The starting design is a 122-residue nanobody directed at an AsnC family protein from Rhodobacterales.

Target sequence: MRATFVQLRCKPGQTYKVAEQIMLKELHSELYSTSGDWDLLIKLYIPEDQDIGKFINEMLVDVAGVERSLTTLTFKAF

Starting nanobody: QVQLAESGGGLVQAGGSLRLSCAASGRTDNTVPNGWFRQAPGKERDFVAGIGSDGETLYYADSVKGRFTITRDNYKNTLYLQMDSLKPEDTAVYYCKGNEYDPGGYEQEVVWGQGTLVTVSS

Numbering is sequential along each chain rather than by an antibody scheme. All structures and binding effects described here are computed, not measured.

CDR3 runs along a target strand, with binder Tyr106, Gln108 and Val110 making backbone hydrogen bonds to target Thr71, Ser69 and Glu67, respectively. Binder Glu107 and Glu109 form salt bridges with target Arg68. Framework Phe37 and Phe47 cover target Val61 to Ala64, framework Glu44 pairs with target Lys17, and in CDR2, Asp54 pairs with target Lys54 and Tyr59 meets target Glu58 and Val61. Each design modifies the current lead, initially this nanobody, and is compared with it.

The p.Tyr59Lys/p.Tyr106Leu/p.Val110Asn design looks like a large step backward in predicted binding. Binder Lys59 trades the tyrosine's contacts with target Glu58 and Val61 for a salt bridge to target Asp62, but approaches the like-charged target Lys25. Binder Leu106 preserves its predecessor's contacts, while Asn110 exchanges packing against target Val66 for a hydrogen bond to its backbone. Lost nonpolar contact and charge repulsion may both contribute.

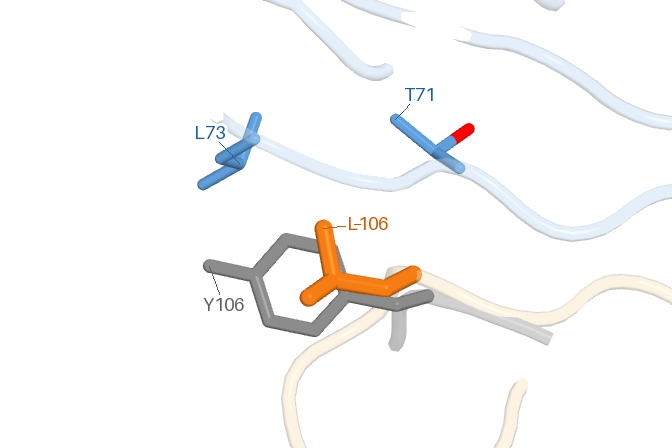
The p.Tyr106Leu substitution beside target Thr71 and Leu73, with the old side chain gray, the new one orange and target residues blue. Here and below, any dashes link polar atoms that lie close in one sampled model; the text goes by what most predictions agree on, which may be fewer bonds.

With p.Ser53Tyr/p.Tyr106Lys, modelled binding drops. Tyr53 in CDR2 rests against target Lys54, which the serine only grazed. Binder Lys106 keeps the backbone bond but loses packing against target Thr71 and Leu73, a patch that probably suits an uncharged side chain.

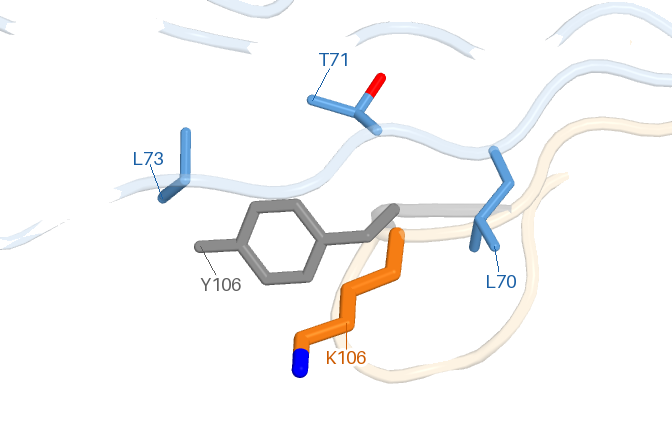
The p.Tyr106Lys substitution with target Leu70, Thr71 and Leu73.

The interface after p.Gln108Gly is predicted to be much less stable. The backbone bond to target Ser69 survives, so the contacts do not explain the loss. Glycine's flexibility may make the CDR3 strand costlier to order.

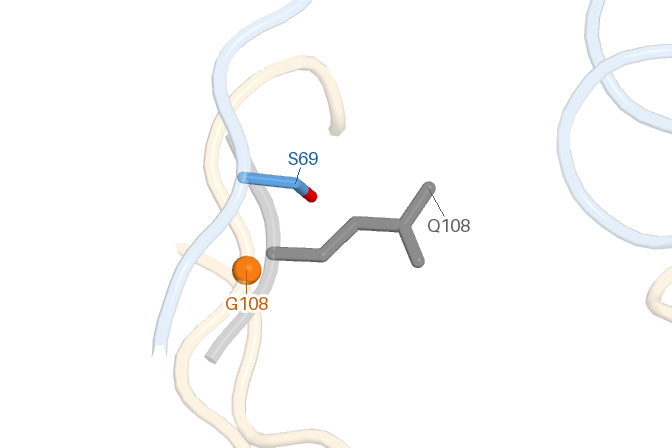
The p.Gln108Gly substitution with target Ser69.

The p.Pro33Leu design looks like an improvement in the model and becomes the current lead. Neither residue at this CDR1 position touches the target consistently. The benefit may be indirect, since removing proline frees the loop's backbone.

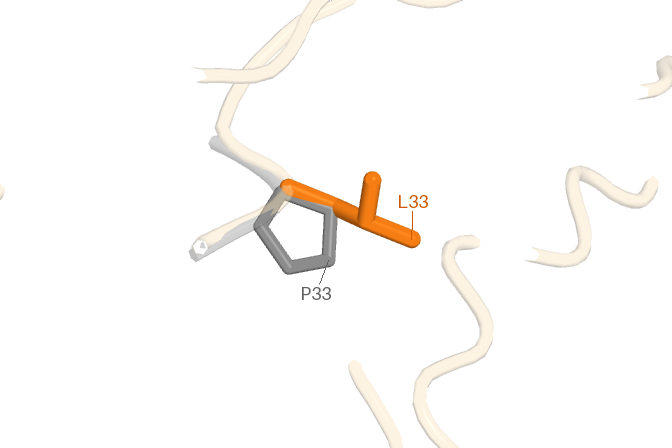
The p.Pro33Leu substitution, with no target residue close enough to draw.

With p.Asn99Gln, predicted binding falls. Asn99 in CDR3 brushes target Asn57, whereas the longer glutamine finds no stable partner. Binder Glu107 also loses contact with target Leu70, suggesting a shift in the loop.

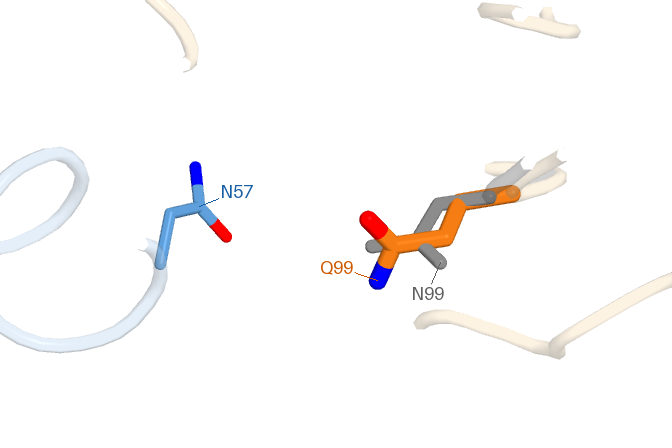
The p.Asn99Gln substitution with target Asn57.

After p.Lys97Ser/p.Tyr106Leu/p.Val110Ala, the modelled interface is less stable. Binder position 97 has no consistent target contact before or after, positions 106 and 110 keep their partners, and the backbone of binder Ser53 gains a hydrogen bond to target Asn57. These contacts leave the decline unexplained, although alanine offers less nonpolar surface than valine and favors strands less.

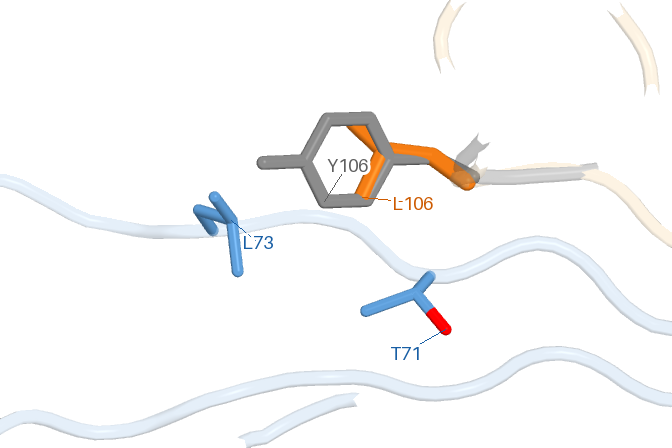
The p.Tyr106Leu substitution with target Thr71 and Leu73.

The p.Gly50Tyr/p.Thr57Val/p.Glu109Gln design is a large predicted setback, and no reliable binding geometry emerges. In the lead, CDR2 Gly50 lies just against target Val61, binder Thr57 skims target Lys54 and Glu58, and binder Glu109 pairs with target Arg68. A ring may not fit in the glycine's place, but the substitutions cannot be separated.

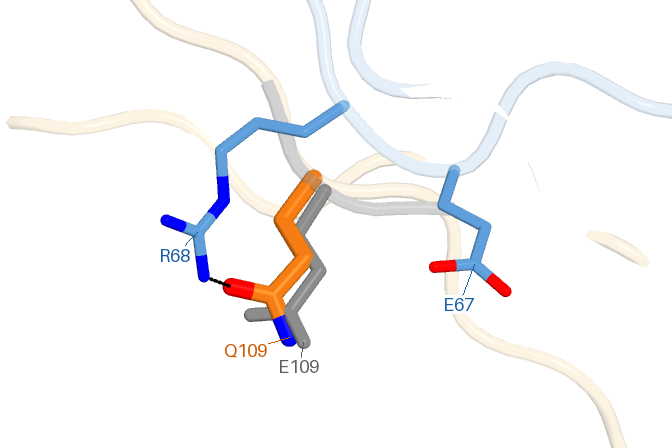
The p.Glu109Gln substitution with target Glu67 and Arg68.

With p.Tyr59Lys/p.Gln108Trp/p.Val110Lys, computed binding drops sharply. Binder Lys59 again pairs with target Asp62 near target Lys25. Binder Trp108 gives up the lead's hydrogen bond to target Asn57 and spreads over target Val66, Arg68 and Ser69, while binder Lys110 adds a salt bridge to target Glu67. Binder Glu44, Tyr106 and Glu107 each lose packing, so the larger side chains may unsettle the surrounding fit.

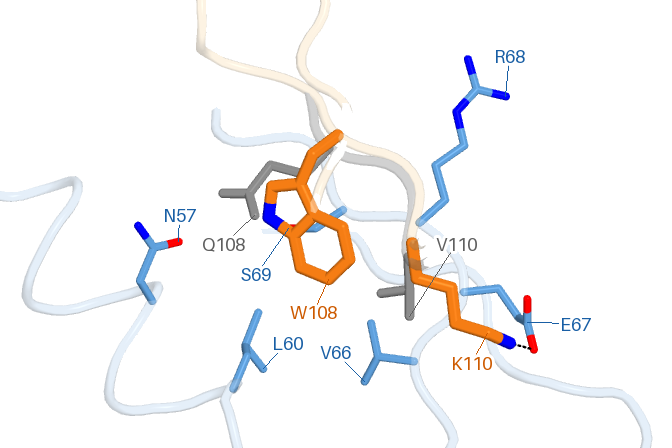
The p.Gln108Trp/p.Val110Lys substitutions with target Asn57, Leu60 and Val66 to Ser69.

The interface after p.Gly50Phe/p.Tyr59Asn/p.Tyr106Ile is expected to be far less stable, and the binder cannot be placed with confidence. The substitutions remove the tyrosines that met target Glu58, Val61, Thr71 and Leu73, and again put a ring at binder position 50. Crowding near target Val61 is a possible but unisolated cause.

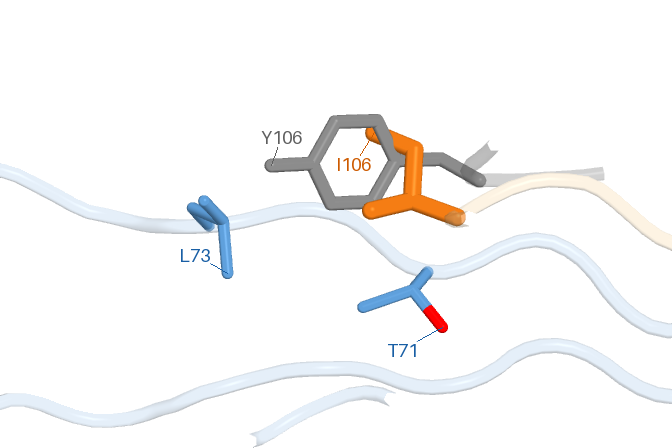
The p.Tyr106Ile substitution with target Thr71 and Leu73.

The p.Tyr106Leu/p.Gln108Ile design looks like a gain in predicted binding and becomes the current lead, retaining Leu33. Binder Leu106 still covers target Thr71 and Leu73. Binder Ile108 loses the glutamine's hydrogen bond to target Asn57 but keeps the backbone bond to target Ser69. No new contact accounts for the gain, though beta-branched isoleucine may stabilize the paired strand.

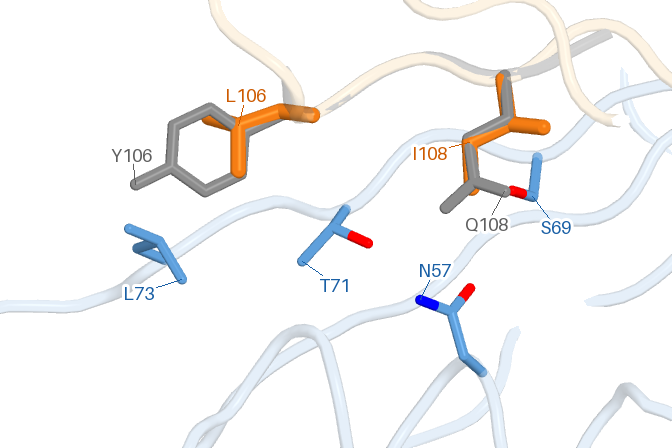
The p.Tyr106Leu/p.Gln108Ile substitutions with target Asn57, Ser69, Thr71 and Leu73.

With p.Asn34Met/p.Ser53Lys/p.Gly105Thr, modelled binding rises, and all three substitutions enter the current lead. Position 34 in CDR1 remains without a lasting target contact, binder Lys53 loses the serine's contact with target Asn57, and Thr105 in CDR3 newly skims target Leu70 and Thr71. Elsewhere, binder Leu33 now meets target Asn57 and Val61, and binder Lys97 hydrogen-bonds to the backbone of target Leu60. Closer seating on this target helix apparently outweighs the salt bridges lost by binder Asp54 and Glu107.

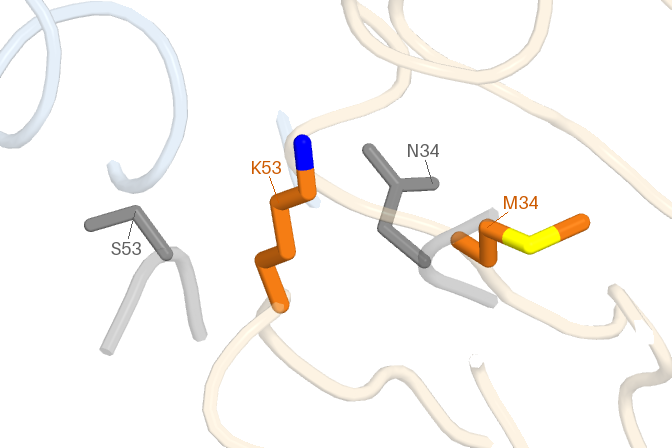
The p.Ser53Lys/p.Asn34Met substitutions, with the old binder laid onto the new pose and no target residue close enough to draw.

After p.Val32Phe/p.Leu106Asp/p.Ile108Gln, the predicted interface is less stable. In the lead, CDR1 Val32 touches target Asn57 and binder Ile108 lies against target Ile56 and Asn57; neither replacement keeps these contacts. Binder Asp106 loses both the backbone bond and the packing at target Thr71 and Leu73. Binder Leu33 and Asn99 also release the helix, and the returning Asp54 and Glu107 salt bridges do not appear to compensate.

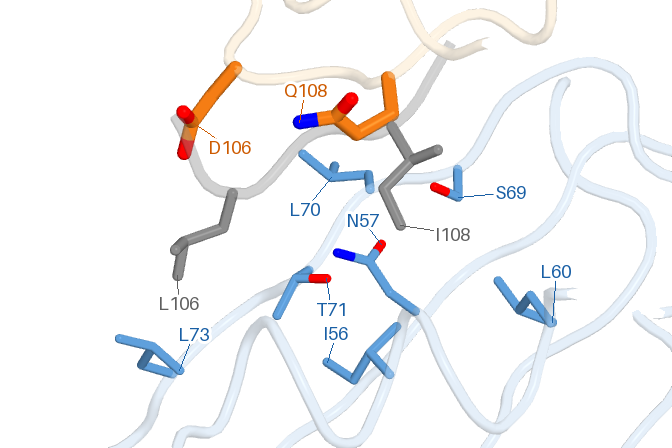
The p.Ile108Gln/p.Leu106Asp substitutions with target Ile56, Asn57, Leu60, Ser69 to Thr71 and Leu73.

Alone, p.Ile108Gln looks like a large step backward in the model. The backbone bond to target Ser69 remains, but packing against target Ile56 and Asn57 disappears, as does the salt bridge from binder Glu109 to target Arg68. This isolates the value of isoleucine in the current lead, where it probably ties the paired strand to the target helix.

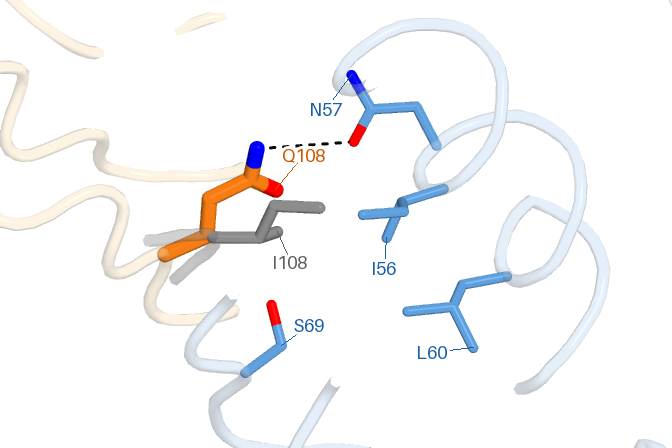
The p.Ile108Gln substitution with target Ile56, Asn57, Leu60 and Ser69.

With p.Asn99Tyr/p.Leu106Pro/p.Glu109Phe, predicted binding falls steeply and the binder adopts another pose. Binder Tyr99 contacts target Met23 and Leu24 in place of the asparagine's hydrogen bond to target Asn57, while binder Pro106 and Phe109 lose their partners. Proline has no backbone NH to donate and may break the strand pairing.

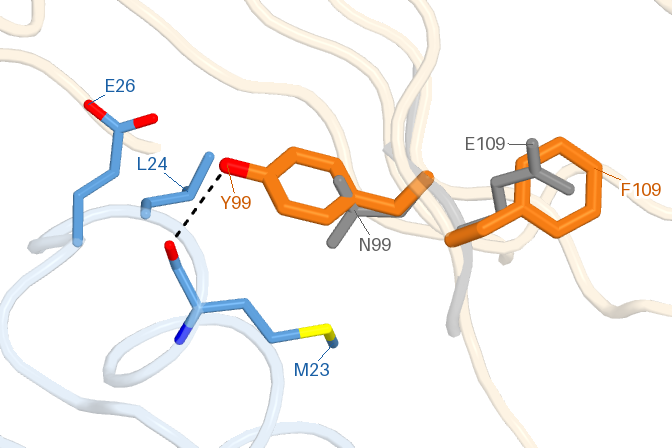
The p.Asn99Tyr/p.Glu109Phe substitutions with target Met23, Leu24 and Glu26, the old binder laid onto the new pose.

The interface after p.Asn99Gln is now predicted to be more stable, and this design becomes the current lead. Binder Gln99 keeps the hydrogen bond to target Asn57, also reaches that residue's backbone, and lies against target Leu60. Binder Lys97 gains a bond to the backbone of target Val61. The same substitution was unfavorable earlier, so the extra length apparently helps only once the binder sits closer to the helix.

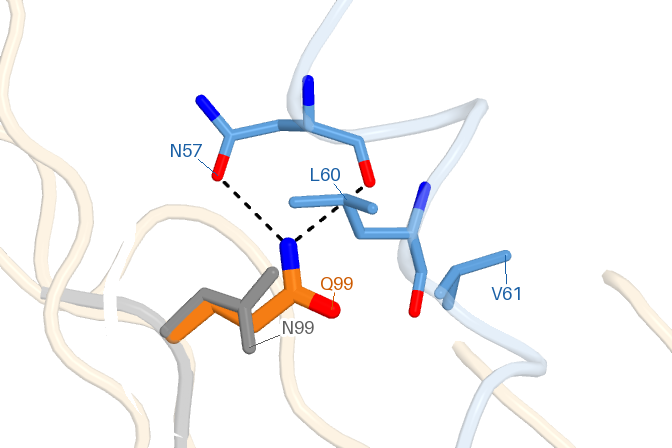
The p.Asn99Gln substitution with target Asn57, Leu60 and Val61.

The p.Val110Tyr design looks like a major loss in computed binding. The tyrosine retains valine's contacts with target Val66 and Glu67, adds target Leu60 and Arg68, and hydrogen-bonds to target Ser69. However, binder Lys97, Gln99 and Trp112 lose contacts with target Val63, Leu60 and Ala64, respectively. The ring seems to gain its contacts by displacing its neighbors.

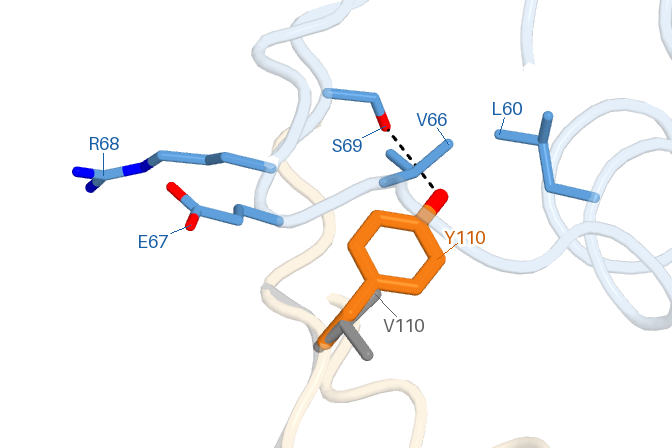
The p.Val110Tyr substitution with target Leu60 and Val66 to Ser69.

With p.Thr105Leu/p.Glu109Ala, modelled binding holds about steady, and the current lead is unchanged. Binder Leu105 only grazes target Leu70 and Thr71, as threonine did, and binder Ala109 forfeits the salt bridge to target Arg68. That ion pair appears dispensable, unless the leucine offsets its loss.

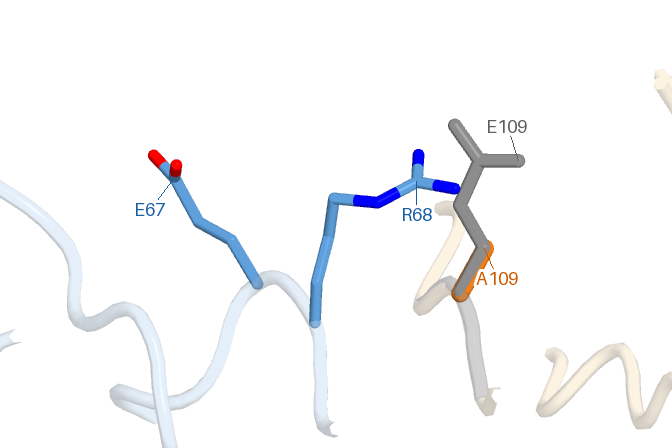
The p.Glu109Ala substitution with target Glu67 and Arg68.

The best design overall carries p.Pro33Leu/p.Asn34Met/p.Ser53Lys/p.Asn99Gln/p.Gly105Thr/p.Tyr106Leu/p.Gln108Ile. It is predicted to bind far better than the starting nanobody, with a confidently modelled interface.

Final sequence: QVQLAESGGGLVQAGGSLRLSCAASGRTDNTVLMGWFRQAPGKERDFVAGIGKDGETLYYADSVKGRFTITRDNYKNTLYLQMDSLKPEDTAVYYCKGQEYDPGTLEIEVVWGQGTLVTVSS

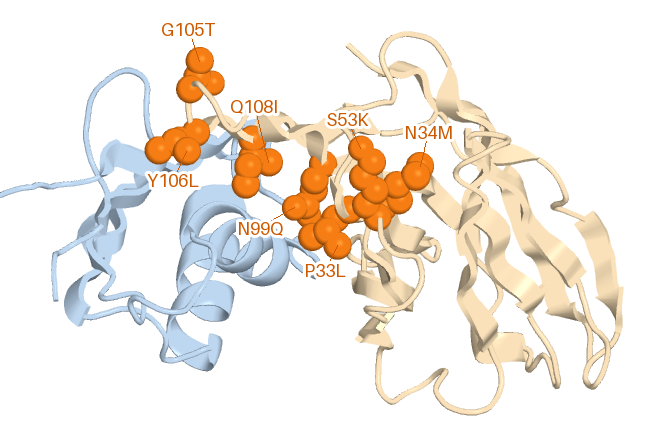
The final complex, with the target pale blue, the binder pale orange and side chains that differ from the start shown as orange spheres.

For this target, the predictions favor a CDR3 strand paired with target Glu67, Ser69 and Thr71 and lined with nonpolar side chains: leucine or tyrosine at binder position 106, isoleucine at 108 and compact valine at 110. They also favor close contact with the target helix and following loop, from Ile56 to Ala64. There, binder Val32, Leu33, Tyr59 and Tyr101 and framework Phe37, Phe47 and Trp112 supply packing, while Lys97 and, once the helix is within reach, Gln99 supply hydrogen bonds to the target backbone. Salt bridges to target Lys54 and Arg68 appear to matter less.

The predictions disfavor glycine or a return to glutamine at binder position 108, and tyrosine at 110. With less certainty, because these appear only in combinations, they also disfavor charge or proline at 106, a ring at 50 and replacement of Tyr59.